Q: A tryptophan sits in a strand of our target, an SH3b domain-containing protein from Pseudonocardiaceae. How does a 72-residue minibinder meet it?

Target: MALPSALRGTVAALAAAASLVGLSATAGATAQSGSGTINDPWQPTRAAHISCQSATLFANYSPTEGHRDPIATLYQGNYIGVRYITSNGYSADVFWHGTSQWGFLLRSCFTLN

Starting binder: QDIERLFPKSMSPEDKRELRRELRRLRRKFKRAGSLEEKREVVAEFKQLFERFPGFSKDEAVHLMWTVIDGQ

Modelled complex:
Amino acid sequence: MALPSALRGTVAALAAAASLVGLSATAGATAQSGSGTINDPWQPTRAAHISCQSATLFANYSPTEGHRDPIATLYQGNYIGVRYITSNGYSADVFWHGTSQWGFLLRSCFTLN
Amino acid sequence: QDIERLFPKSMSPEDKRELRRELRRLRRKFKRAGSLEEKREVVAEFKQLFERFPGFSKDEAVHLMWTVIDGQ
Repeated sequence: MALPSALRGTVAALAAAASLVGLSATAGATAQSGSGTINDPWQPTRAAHISCQSATLFANYSPTEGHRDPIATLYQGNYIGVRYITSNGYSADVFWHGTSQWGFLLRSCFTLN
Repeated sequence: QDIERLFPKSMSPEDKRELRRELRRLRRKFKRAGSLEEKREVVAEFKQLFERFPGFSKDEAVHLMWTVIDGQ
């Protein structure tokens, strides 16, 4: 099939396959993979905690529209799992254990453990 | 987690139904894949799927893919 004339940045290969390298027979421990970028997310998630007094978890984020659709409020000390930090460094794709929801959170409001 | 909240706002009901069907199919394919190479191929299929539905930014597409794969 002929290649489309308009290539988009979404065709970049995700390094998600690298996240599975931890299937090696290491002594009972599963290695964490990834560098925490959109193309190489941490798998499993990297542990972190909220450092702001409060932080809003949003259902979605893009650089042009910003954070959208608040779904939870987290508070200082709450633990999260970080999948990746956005390319512009402003936000992160995280898991909130309290509601078992994925969403986006300000990078400046959490500290990696 | 309600993944439909992650779809572009302009998406028609028919496109939403098609996207949901395709996301379920690719999740199953990912879970059944037995090798790193097979999983990588499924990730590529997710990317091709998102290109058929305009309105996704890269962050939104990647977030949706992993949320589907990691979801219940």

A: Every structure and outcome here is a prediction, and nothing is measured. That tryptophan is the target's Trp102. The binder's third helix rests His63, Thr67 and Asp70 against it, and each also makes a polar contact with the target's neighboring Arg83. The binder's opening loop touches the target's Ala59 and Ile71.

Q: The first step is Arg40Lys/Val43Ile. What happens?

A: Computed binding goes down. Both lie in the binder's second helix, where Val43 touches the target's Ala16 and Arg40 has no lasting partner. The variant has no reliable placement, and the contacts do not explain why such conservative replacements cost it.

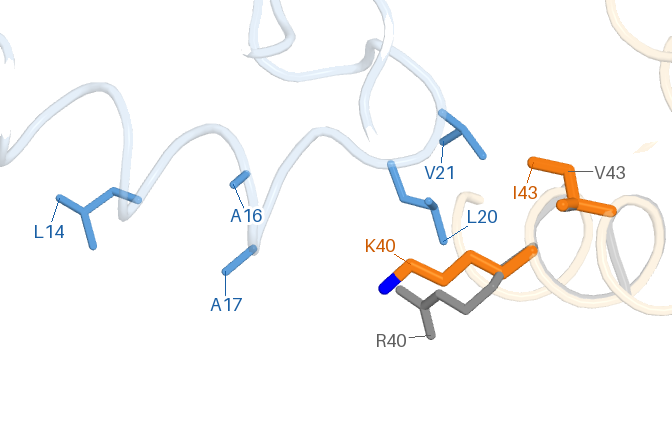
Val43Ile and Arg40Lys near the target's Ala16 and Leu20, with old side chains gray, new ones orange and target residues blue. These views use one predicted model apiece and draw its polar contacts as dashes; only those that persist from model to model count as bonds in the text.

Q: Back on the starting design, what about Lys47Arg/Glu51Ala/Trp66Glu?

A: It underperforms badly in silico. In the second helix, Lys47 touches the target's Ala12 and Glu51 grazes Val11. In the third, Trp66 covers the target's Pro41, Gln43 and Arg83. Trading that broad ring for a small charged group may remove useful packing, but the variant's position is too uncertain to tell.

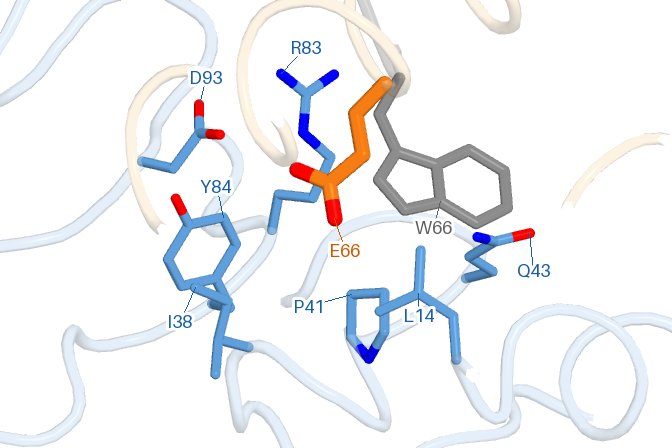
Trp66Glu, overlaid on the earlier pose, with the target's Pro41, Gln43 and Arg83.

Q: And Asp59Met/Glu60Lys/Asp70Pro?

A: Computed binding drops sharply, leaving no dependable pose. Asp59 lies against the target's Ile38, while Glu60 and Asp70 form salt bridges with its Arg68 and Arg83. Lysine would face a like charge, and proline both removes an acid and tends to disrupt a helix. Either could contribute.

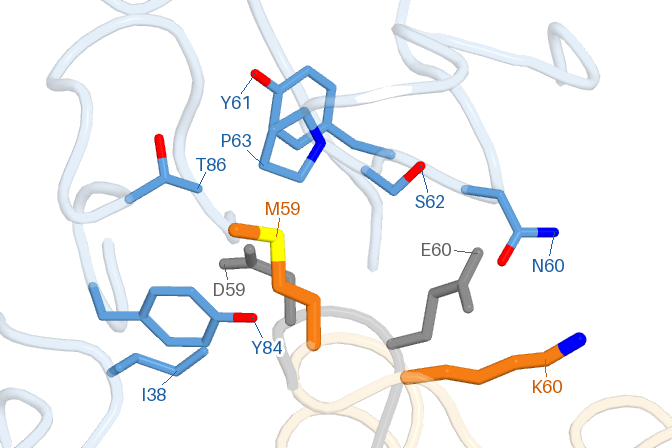
Asp59Met and Glu60Lys near the target's Ile38, Asn60 and Tyr84.

Q: How does Val62Gln/Trp66Met fare?

A: It underperforms by a wide margin in silico, with no convincing placement. Val62, in the third helix, fits against the target's Ile38 and Tyr84, a greasy patch that probably suits a polar amide poorly. The ring of Trp66 goes too, so the causes cannot be separated.

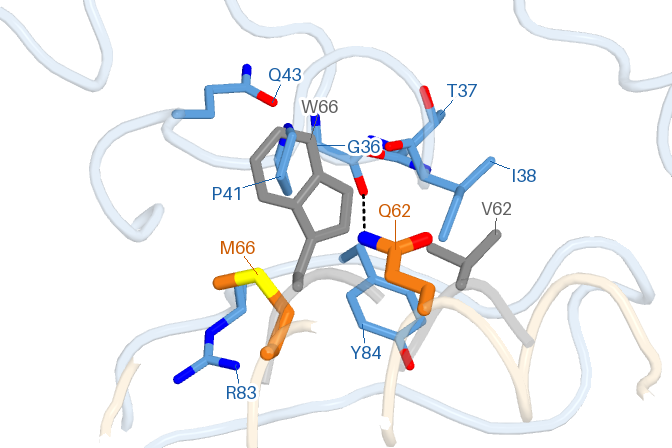
Val62Gln and Trp66Met beside the target's Ile38, Arg83 and Tyr84.

Q: What comes of Leu36Phe/Lys58Thr/His63Lys?

A: Computed binding falls steeply, and the pose becomes unreliable. Leu36, in the second helix, has no regular partner, and Lys58 touches the target's Ile38. His63 hydrogen-bonds to the target's Ala59 backbone, Arg83 and Asp93 while nestling against Trp102 and Phe104. Lysine probably cannot imitate a ring that is both flat and polar, though it is not tested alone.

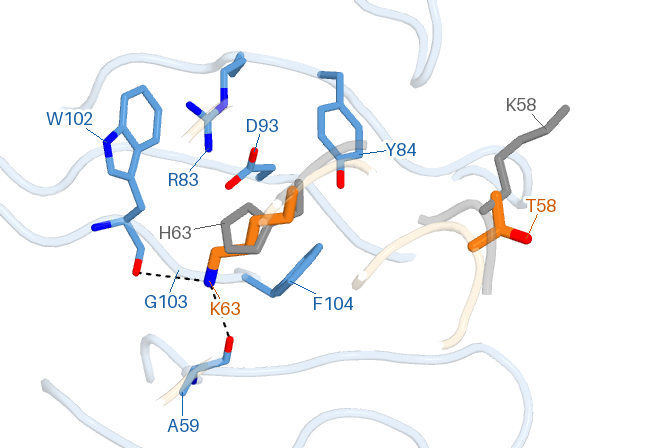
His63Lys and Lys58Thr, with the target's Asp93, Trp102 and Phe104.

Q: Next, Gln1Thr/Leu36Trp/Asp59Val?

A: This underperforms in silico. Of these binder residues, only Asp59 holds the target, touching Ile38 and making a backbone hydrogen bond to Tyr84. Branched valine may suit the start of a helix less well than aspartate, but no trustworthy pose is available to check.

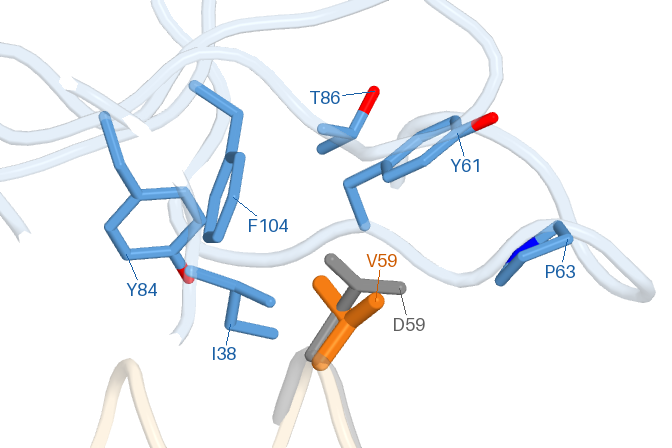
Asp59Val near the target's Ile38, Tyr84 and Thr86.

Q: What does Leu36Ser/Lys47Arg/His63Ala do?

A: Computed binding goes down, again without a settled placement. Alanine lacks the ring that His63 sets between the target's Asp93 and its aromatic residues. That is a plausible cause, although the second-helix replacements may share the blame.

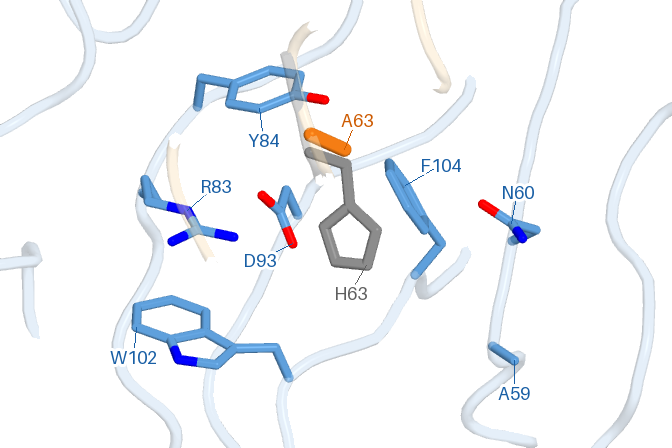
His63Ala with the target's Arg83, Asp93, Trp102 and Phe104.

Q: And Lys58Phe/Glu60Met/Thr67Val?

A: It heavily underperforms in silico, and its position is unclear. All make the third helix greasier. Phenylalanine replaces the lysine beside the target's Ile38, methionine cannot keep the salt bridge to Arg68, and valine lacks the hydroxyl that Thr67 offers Arg83. Those partners probably need polar groups.

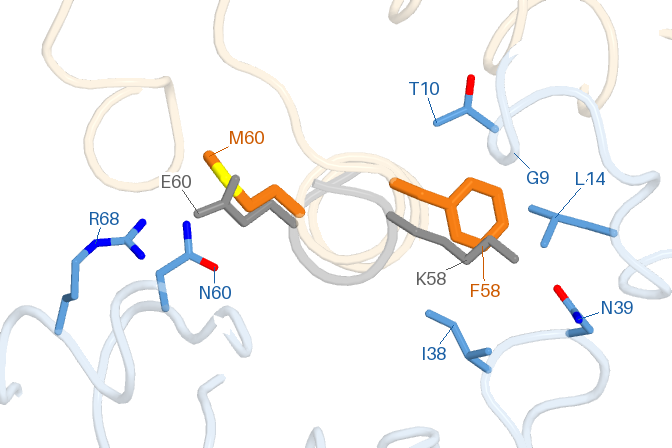
Lys58Phe and Glu60Met, superimposed on the earlier pose, near the target's Ile38, Asn60 and Arg68.

Q: What about Val62Arg/His63Ala/Trp66Glu?

A: Computed binding goes far down, with no credible pose. The binder puts a charge where valine meets the target's Ile38 and Tyr84, and gives up both rings near Arg83. Much of the helix's packing surface is probably lost at once.

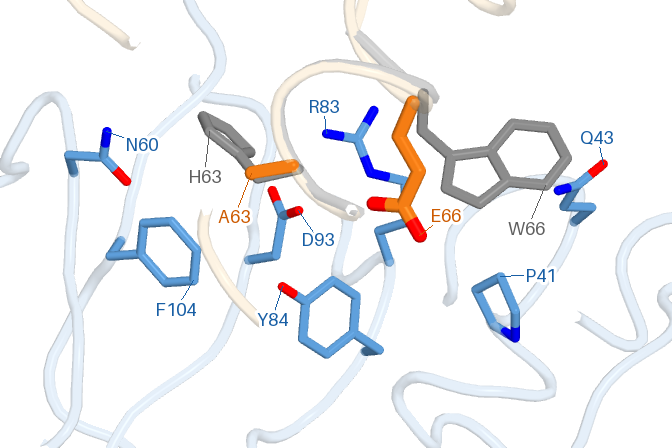
His63Ala and Trp66Glu, laid over the earlier pose, with the target's Arg83, Asp93 and Phe104.

Q: How does Glu60Gln/Asp70Gln turn out?

A: It strongly outperforms the starting design in silico and becomes the running best. Glu60 pairs with the target's Arg68 but also sits near its negative Glu65. Neutral Gln60 instead hydrogen-bonds to Glu65 and Asn60 and lies against Tyr61 and Ser62. Gln70 hydrogen-bonds to the target's Arg83 in place of a salt bridge.

The binder shifts, and its loop residues Arg5 and Phe7 gain backbone hydrogen bonds to the target's Asn60, with Phe7 also reaching Arg68. Relieving charge repulsion is a reasonable explanation, but neither replacement is isolated.

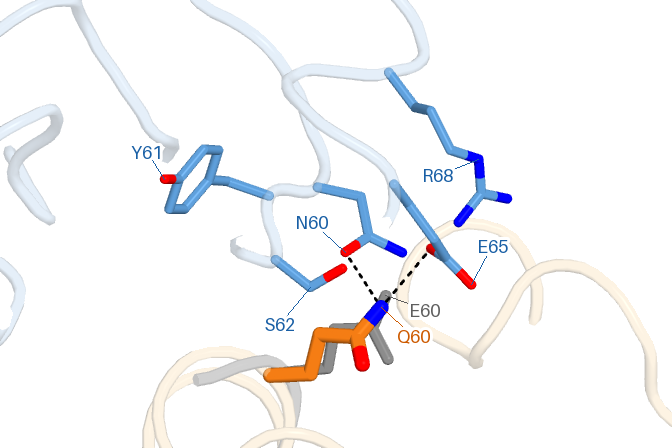
Glu60Gln among the target's Asn60, Tyr61, Ser62, Glu65 and Arg68.

Q: On that design, what does Leu36Ile/Asp59Ser/Val62Tyr give?

A: Computed binding falls a long way, and the placement is no longer dependable. Leu36 only brushes the target's Ser24, whereas Asp59 meets Tyr84 and Thr86, and Val62 meets Ile38 and Tyr84. Tyrosine may be too bulky there, or serine a poor substitute for aspartate.

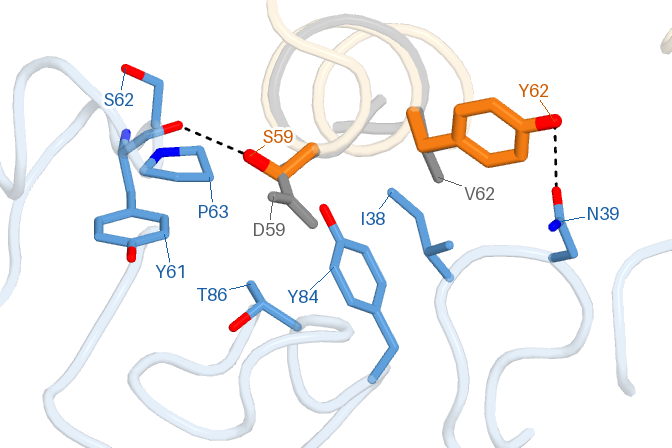
Asp59Ser and Val62Tyr near the target's Ile38, Tyr84 and Thr86.

Q: And Arg5His/Leu6Ala?

A: The pair greatly underperforms the running best in silico. In the opening loop, His5 keeps arginine's contacts and adds hydrogen bonds to the target's Arg68 and Asp69. Ala6, however, loses leucine's backbone bond to the target's Asn60. The binder's Phe7 also loses its bond to Asn60, and its Lys9 and Gln60 lose theirs to Glu65. Local gains seem unable to offset a loosened network.

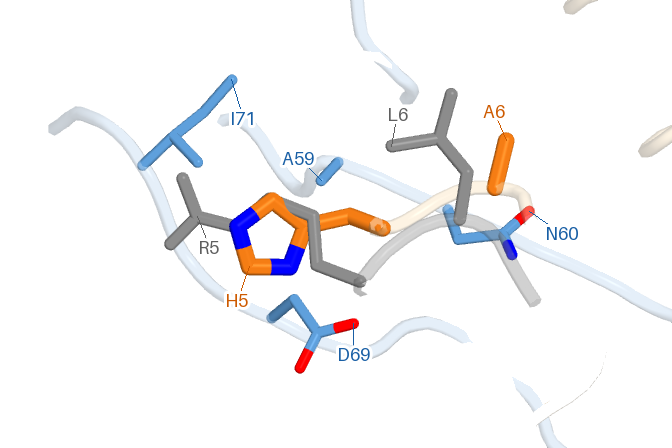
Arg5His and Leu6Ala beside the target's Ala59, Asn60 and Asp69.

Q: What happens with Ser10Asn/Lys47Gln/Lys58Glu?

A: Computed binding goes up, making this the running best. Where Lys58 now only skims the target's Arg8 and Ile38, Glu58 settles against both, touches Ala12 and hydrogen-bonds to Ser87. An acid may be more welcome than lysine beside that arginine. Gln47 adds a hydrogen bond to the target's Thr10, so it may contribute too. Loop position 10 has no steady partner either way.

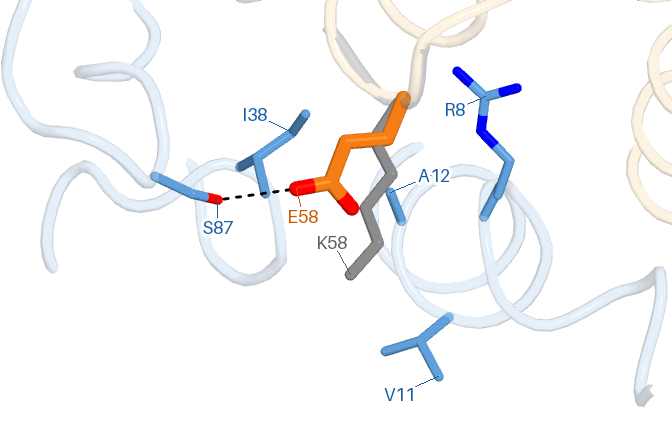
Lys58Glu with the target's Arg8, Ile38 and Ser87.

Q: How about Arg5Leu/Leu36Met/Gln72Glu?

A: Computed binding stays about level, so the running best stands. Leu5 keeps the contact with the target's Ala59 and the bond to Asn60, which uses the backbone and need not depend on arginine. Met36 touches the target's Val21, as leucine does, and adds Gly22, while the terminal residue stays free. Small gains may balance packing lost elsewhere.

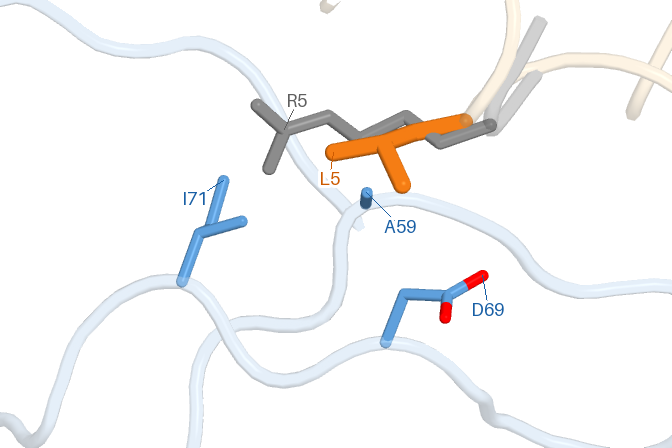
Arg5Leu near the target's Ala59, Asp69 and Ile71.

Q: And Arg5Ser/Leu36Ser/Val62Arg?

A: In silico it underperforms severely. Ser5 keeps the backbone bond but leaves the target's Ala59, and Ser36 leaves Val21. Arg62 still touches the target's Ile38 and finds a hydrogen bond to Asn39, but gives up Ala12 and Tyr84, and the binder shifts. Nonpolar packing shrinks at each position, which probably outweighs the new bond.

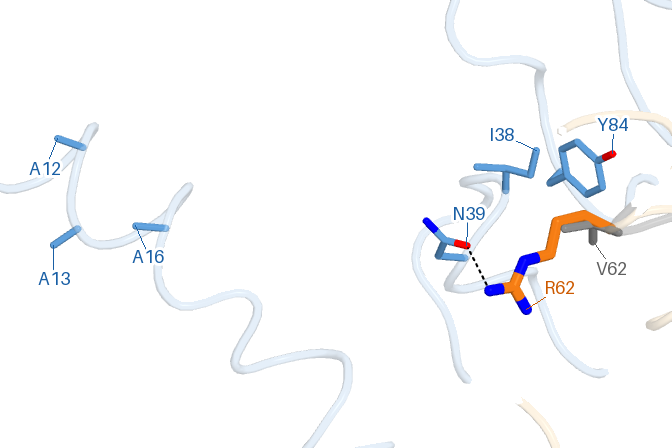
Val62Arg among the target's Ala12, Ile38, Asn39 and Tyr84.

Q: What does Lys9Arg/Leu36Met/Gln47Ala do?

A: Computed binding is essentially unchanged, and the replacements are not kept. Arg9 preserves lysine's loop contacts with the target's Glu65 and Arg68, though its charge lies close to the latter. Met36 moves from the target's Val21 to Gly22, and Ala47 trades the Thr10 bond for a touch on Val11. That bond therefore looks dispensable.

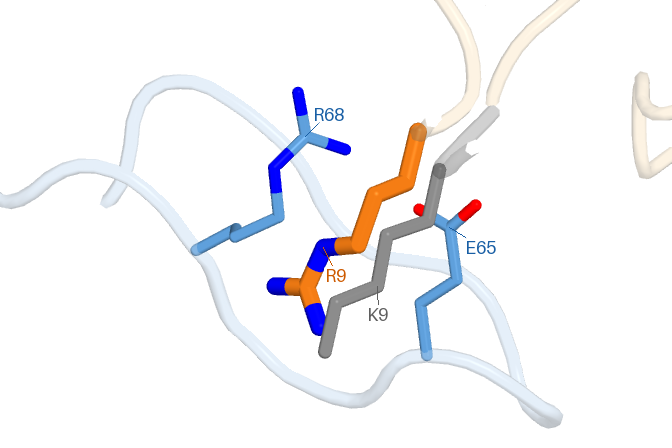
Lys9Arg beside the target's Glu65 and Arg68.

Q: What about Arg27Gln/Trp66Ile/Gln70Glu?

A: It outperforms the running best in silico and takes its place. Position 27, in the first helix, has no steady target contact before or after. Ile66 keeps tryptophan's contact with the target's Arg83 but drops Ala16, Ser19 and Leu20. Glu70 only grazes Arg83 and Trp102, losing glutamine's hydrogen bond.

These losses do not explain the gain. The binder shifts, however: its Val62 reaches the target's Leu14, and its Asp59 now bonds to Tyr84 through the side chain instead of the backbone. A smaller residue at 66 may let the helix seat better.

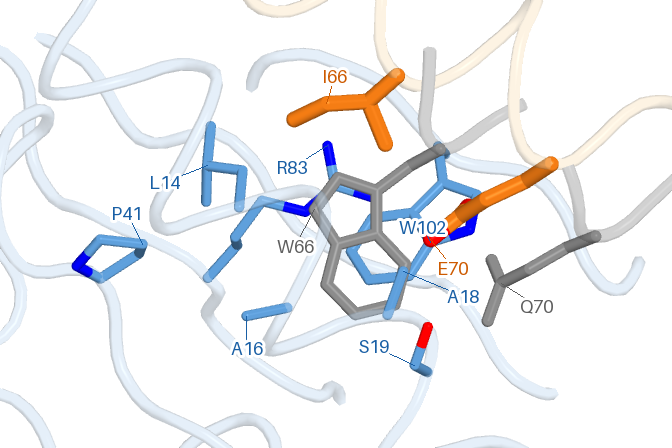
Trp66Ile and Gln70Glu near the target's Ala16, Arg83 and Trp102.

Q: Which design is best overall?

A: That last one, which far outperforms the start in silico and has a confidently predicted interface. It carries Ser10Asn/Arg27Gln/Lys47Gln/Lys58Glu/Glu60Gln/Trp66Ile/Asp70Glu.

Final binder: QDIERLFPKNMSPEDKRELRRELRRLQRKFKRAGSLEEKREVVAEFQQLFERFPGFSEDQAVHLMITVIEGQ

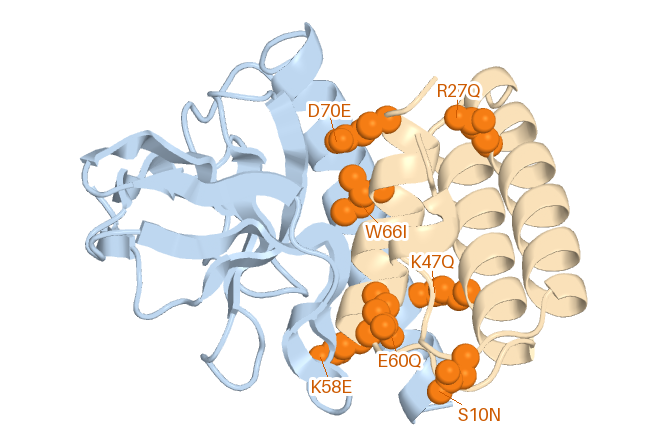
The whole final complex, with the target pale blue, the binder pale orange and side chains that differ from the start as orange spheres.

Q: So what does this target want from a binder?

A: The predictions favor a helix and a loop gripping together, though grouped replacements make each preference an inference. On the helix, they favor His63 against the target's Asp93, Trp102 and Phe104, and a neutral amide at 60 for its Asn60 and Glu65. Compact, nonpolar Val62 suits the target's Leu14 and Ile38, Asp59 supplies a hydrogen bond to Tyr84, and glutamate fits at 58 beside Ile38. Isoleucine suffices at 66 against the target's Arg83, with no salt bridge needed from 70.

In the loop, the binder's residues 5, 6, 7 and 9 should keep their backbone bonds to the target's Asn60, Glu65 and Arg68, with some side-chain freedom at 5 and 9. The predictions argue against replacing His63 or Asp59, putting polar or bulky residues at 62, placing a charge at 60, or trimming Leu6 at the expense of that network.